User: The target is the mRNA nuclease HepT from Shewanella oneidensis: MNDIIINKIATIKRCIKRIQQVYGDGSQFKQDFTLQDSVILNLQRCCEACIDIANHINRQQQLGIPQSSRDSFTLLAQNNLITQPLSDNLKKMVGLRNIAVHDYQELNLDIVVHVVQHHLEDFEQFIDVIKAE

The starting nanobody, numbered sequentially: ELQLVESGGGLVQAGGSLTVSCAASGRIEEYAGYAWSRQAPGKERELVAGIYWGVIIPYADTVKGRFTISRDNAKNTLYLQMNSLKPEDTAMYYCAAGDGPGFRSVDGYEYWGQGTQVTVSG

A model of the two together, with the target as the first chain:
Amino acid sequence: MNDIIINKIATIKRCIKRIQQVYGDGSQFKQDFTLQDSVILNLQRCCEACIDIANHINRQQQLGIPQSSRDSFTLLAQNNLITQPLSDNLKKMVGLRNIAVHDYQELNLDIVVHVVQHHLEDFEQFIDVIKAE
Amino acid sequence: ELQLVESGGGLVQAGGSLTVSCAASGRIEEYAGYAWSRQAPGKERELVAGIYWGVIIPYADTVKGRFTISRDNAKNTLYLQMNSLKPEDTAMYYCAAGDGPGFRSVDGYEYWGQGTQVTVSG
Repeated sequence: MNDIIINKIATIKRCIKRIQQVYGDGSQFKQDFTLQDSVILNLQRCCEACIDIANHINRQQQLGIPQSSRDSFTLLAQNNLITQPLSDNLKKMVGLRNIAVHDYQELNLDIVVHVVQHHLEDFEQFIDVIKAE
Repeated sequence: ELQLVESGGGLVQAGGSLTVSCAASGRIEEYAGYAWSRQAPGKERELVAGIYWGVIIPYADTVKGRFTISRDNAKNTLYLQMNSLKPEDTAMYYCAAGDGPGFRSVDGYEYWGQGTQVTVSG
């Protein structure tokens, strides 16, 4: 497995652990801007690492030239390297990351809570699929 | 390219109910954000209700408690159930999709339907 991919996987794993540690039981999340900033930053970093891995694989396996970060996951799914549902969720994560980068003040915390509660495992699923290659 | 087609508009009496539908050409599970907006005569288009990754976003306070957004992933269809309709709800209703920046405004949605007219009389 390529050293770039190994380093990105390590980044994703560290960021997931930080999100879980900081979020805790979630009871203080909506009242504490420091917790919010930490969770959102680490979600952004997870997403960026997944994009970097996808771009590397697309280039390495000559699956096409992605026209956007979302397109990077589309190419993987079209070539059966990830499932369509996983691709859909990673594309949605790109959307959330774009809001966090460009419109941070507009970010709905209920969406962040939903992602922490139900979609951190999407990153782990991506790692597992990439390792199996 | 995602295409959105609204249907189910029509004439309804004040106090009545109506459901409008939005059929998508692609998988609605692929985009995070979906919304209904409306444009009344002489007014700017306004977001009414949205869903972002399964989270309901109540945009317009004027329809709170009366309008319910939902979706059916198997049918690639978004719905807006409108209850207790008022004459001021008369508008062209548009379906939108996207997950770009600025999703709290119409500018954050990349794909739009042609609209379906809802007219509330009496």

Expert: Every structure and outcome here is predicted, not measured.

User: How does Y31->F/F103->V/R104->S fare?

Expert: It ties with the start in silico and is not kept. F31 still meets target R70. In CDR3, valine exchanges target I99 and I111 for D103 and E106, while serine hydrogen-bonds to E106 without arginine's salt bridge.

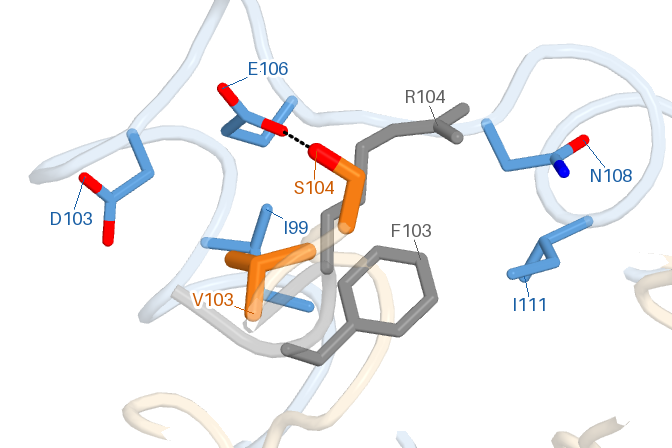
F103->V/R104->S near target I99, E106 and I111, with old side chains gray, new ones orange and target residues blue. Throughout, dashed lines are the polar contacts of just the one model drawn; some don't hold up in repeat predictions, and the text doesn't count them.

User: What about E30->W/V55->F/D99->Q?

Expert: This candidate is far less likely to bind, by the model. Originally, both acids pair with target R70, E30 also with K91, and V55 rests against target D110, I111 and H114. No reliable pose emerges, so lost charge and added bulk are only possible explanations.

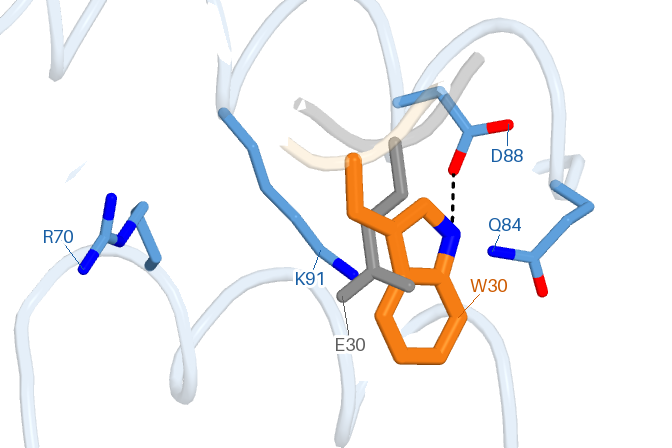
E30->W with target R70, D88 and K91.

User: And Y31->F/P101->M/F103->V?

Expert: It probably underperforms the start in silico. F31 keeps target R70, but methionine gives up proline's contact with target H102 and only grazes I99. Valine leaves target I99 and I111 for E106, and binder G102 loses its backbone hydrogen bond to target D103.

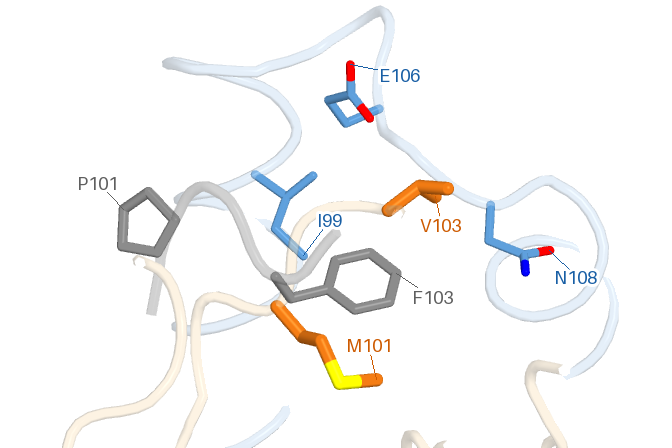
P101->M/F103->V near target I99 and E106, with the old binder overlaid on the new pose.

User: What does Y31->F do alone?

Expert: Predicted binding is essentially unchanged, so the start remains the current lead. Either ring in this CDR1 position lies against target R70, suggesting the hydroxyl adds little.

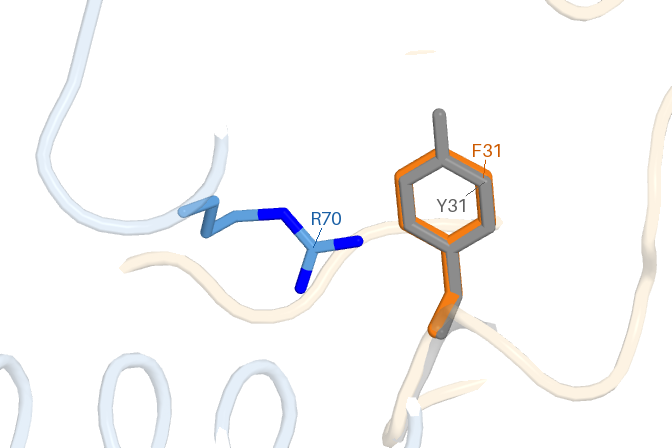
Y31->F beside target R70.

User: How about E30->W/G100->Y/P101->R?

Expert: It underperforms in silico. Tyrosine reaches target N98 and H102, and arginine pairs with target D103, but tryptophan forfeits the salt bridges to target R70 and K91. That CDR1 loss may outweigh the CDR3 gains.

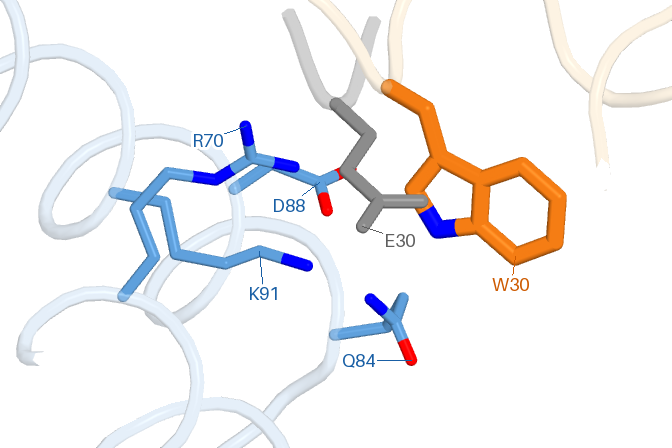
E30->W near target R70, Q84, D88 and K91.

User: And E29->S/Y52->F/F103->V?

Expert: The model rates it less likely to bind. Serine hydrogen-bonds to target D88, and valine again leaves target I99 and I111. In CDR2, F52 keeps its hydrophobic contacts but lacks the hydroxyl that bonds to the backbone of target L96. No single mutation can be blamed.

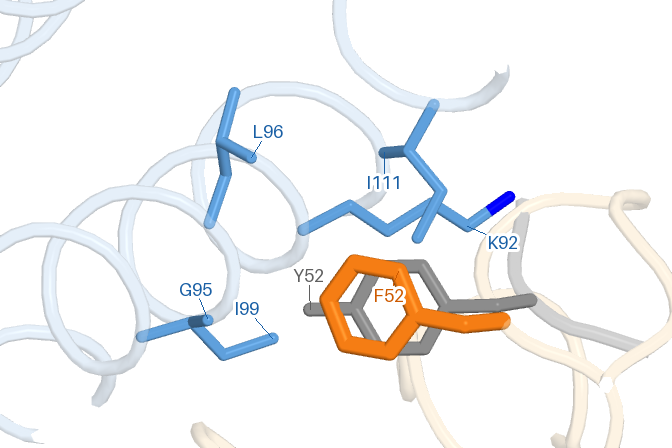
Y52->F among target G95, L96, I99 and I111.

User: What happens with Y31->F/P101->G/R104->S?

Expert: It comes out level in silico, and the current lead stays. Glycine loses target H102, while F31 holds target R70 and serine hydrogen-bonds to target E106. Neither the proline contact nor arginine's salt bridge seems essential.

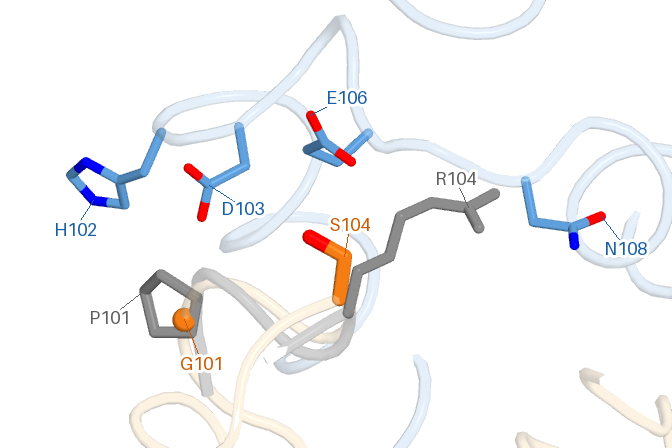
P101->G/R104->S near target H102, D103 and E106.

User: And with E30->H/G100->I/P101->G?

Expert: Binding is less likely, by the model. The pose moves, with isoleucine meeting target G95, L96 and I111, and G101 bonding to the backbone of target N108. Histidine touches target R70 and K91 without glutamate's salt bridges, and binder R27 loses its bridge to target D88. Again, CDR1 charge pairing appears to matter.

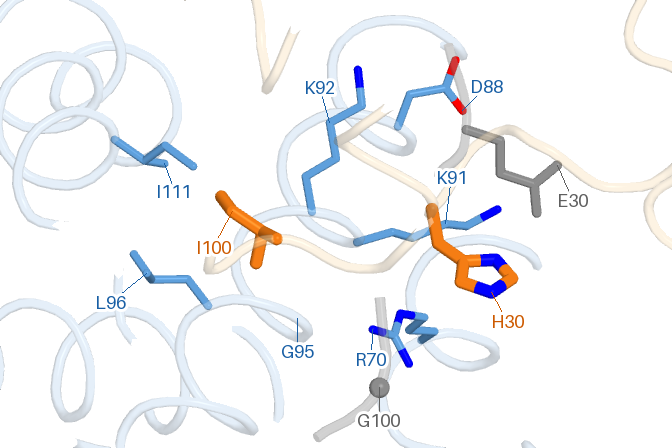
E30->H/G100->I with target R70, K91, L96 and I111.

User: What about P58->L?

Expert: It outperforms the start in silico and becomes the current lead. This CDR2 proline has no stable target contact, and leucine only brushes target N108. However, the binder repositions: its I56 meets target D110, I111 and H114, while its W53 loses hydrogen bonds to target H114 and H119. Removing proline's backbone constraint may let the loop settle differently.

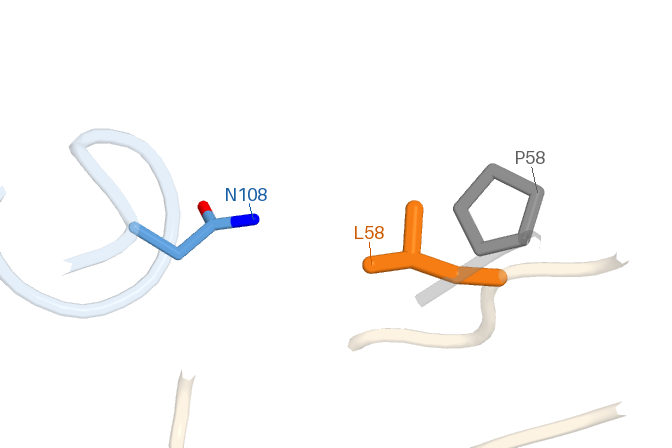
P58->L beside target N108.

User: How does adding P101->M go?

Expert: It roughly matches the current lead in silico and is not retained. Proline now touches target I99, whereas methionine also reaches G95, L96, L107 and I111. Its flexible, nonpolar chain suits that patch, yet the extra contacts bring no clear benefit.

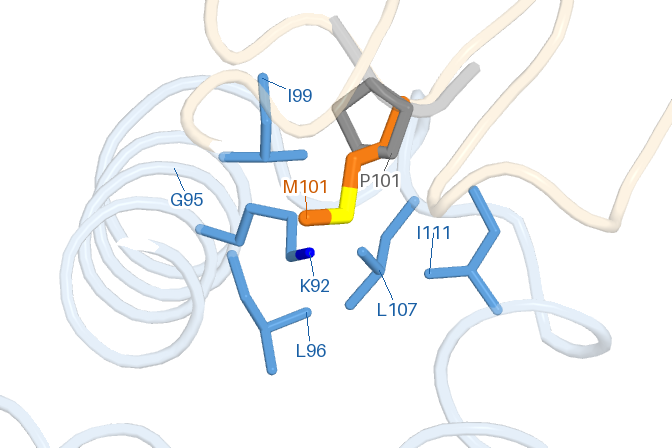
P101->M among target L96, I99, L107 and I111.

User: And A32->D/D99->L?

Expert: This candidate underperforms by a wide margin in silico. In the current lead, A32 sits against target K92 and D99 pairs with target R70. The mutant has no dependable pose, but leucine cannot form that salt bridge, and aspartate may fit alanine's space poorly despite the nearby lysine.

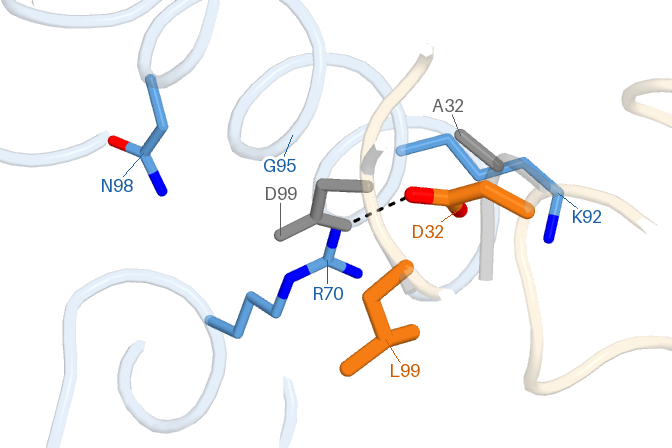
A32->D/D99->L with target R70, K92 and G95.

User: What does E29->S do alone?

Expert: It makes binding less likely, by the model. Glutamate lies against target D88 and makes a backbone hydrogen bond to target K92; serine has only a hydrogen bond to D88. Separating two acids sounds helpful, but the longer side chain may support CDR1 better.

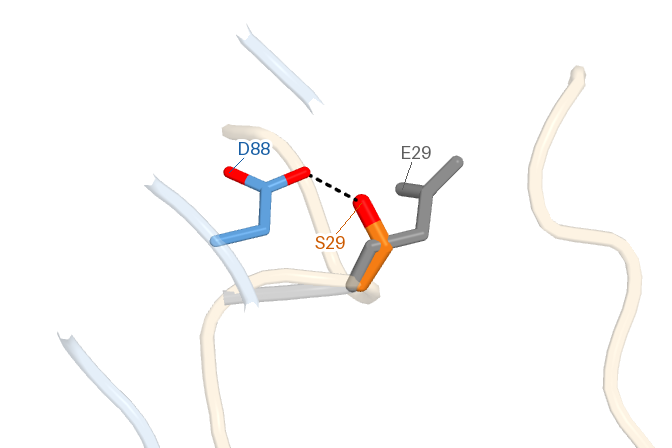
E29->S beside target D88.

User: How about P101->M/R104->S/D107->A?

Expert: It outperforms the current lead in silico, and all three mutations join P58->L. Methionine extends from target I99 to L96, L107 and I111. Serine hydrogen-bonds to target E106, which arginine hardly reaches in this pose. Alanine skims target D103, where aspartate has no lasting contact and might be repelled. Since methionine alone changes little, the gain seems to need at least one of the others.

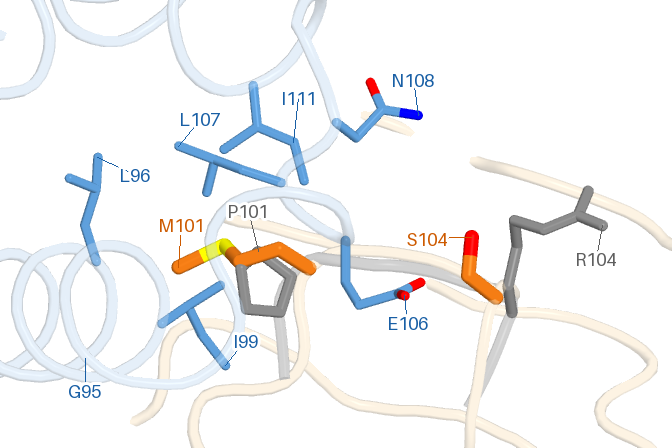
P101->M/R104->S near target L96, I99, E106, L107 and I111.

User: And Y34->F/F103->V?

Expert: By the model, this candidate is more likely to bind, and it becomes the current lead. Neither position holds a consistent target contact before or after. Binder S105 now meets target E106 while binder S104 loses its hydrogen bond there, which does not readily explain the gain.

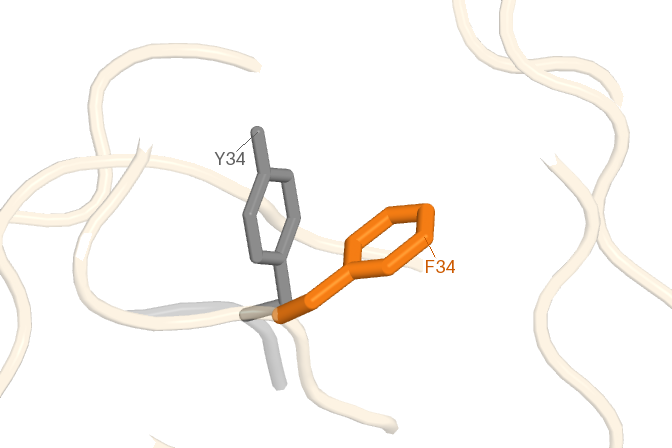
Y34->F, with no target residue close enough to draw.

User: Which design ranks highest overall?

Expert: The one carrying Y34->F/P58->L/P101->M/F103->V/R104->S/D107->A, which far outperforms the start in silico and has a confidently predicted interface: ELQLVESGGGLVQAGGSLTVSCAASGRIEEYAGFAWSRQAPGKERELVAGIYWGVIILYADTVKGRFTISRDNAKNTLYLQMNSLKPEDTAMYYCAAGDGMGVSSVAGYEYWGQGTQVTVSG

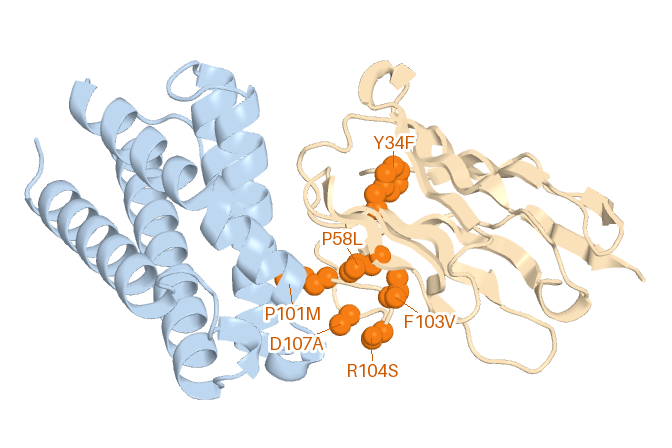
The final complex, with the target pale blue, the binder pale orange and side chains differing from the start as orange spheres.

User: What does this target want from a binder?

Expert: The predictions favor charge pairing beside a hydrophobic surface. Acids at binder 30 and 99 engage target R70, with E30 also reaching K91, and binder R27 pairs with target D88. Glutamate is preferred to serine at binder 29, while 31 accepts tyrosine or phenylalanine.

In CDR2, the large ring of W53 spans target K92, M93, H114, V115 and H119, while binder Y52, V55 and I56 together cover target I111 and H114. Leucine is favored over proline at binder 58. In CDR3, nonpolar M101 fits target L96, I99, L107 and I111, and is favored alongside the small S104 and A107.

The predictions argue against replacing binder E30 or D99, enlarging V55 or charging A32, though each of these appears only in combination with other mutations. Extra CDR3 contacts do not seem to compensate for lost salt bridges to target R70 and K91.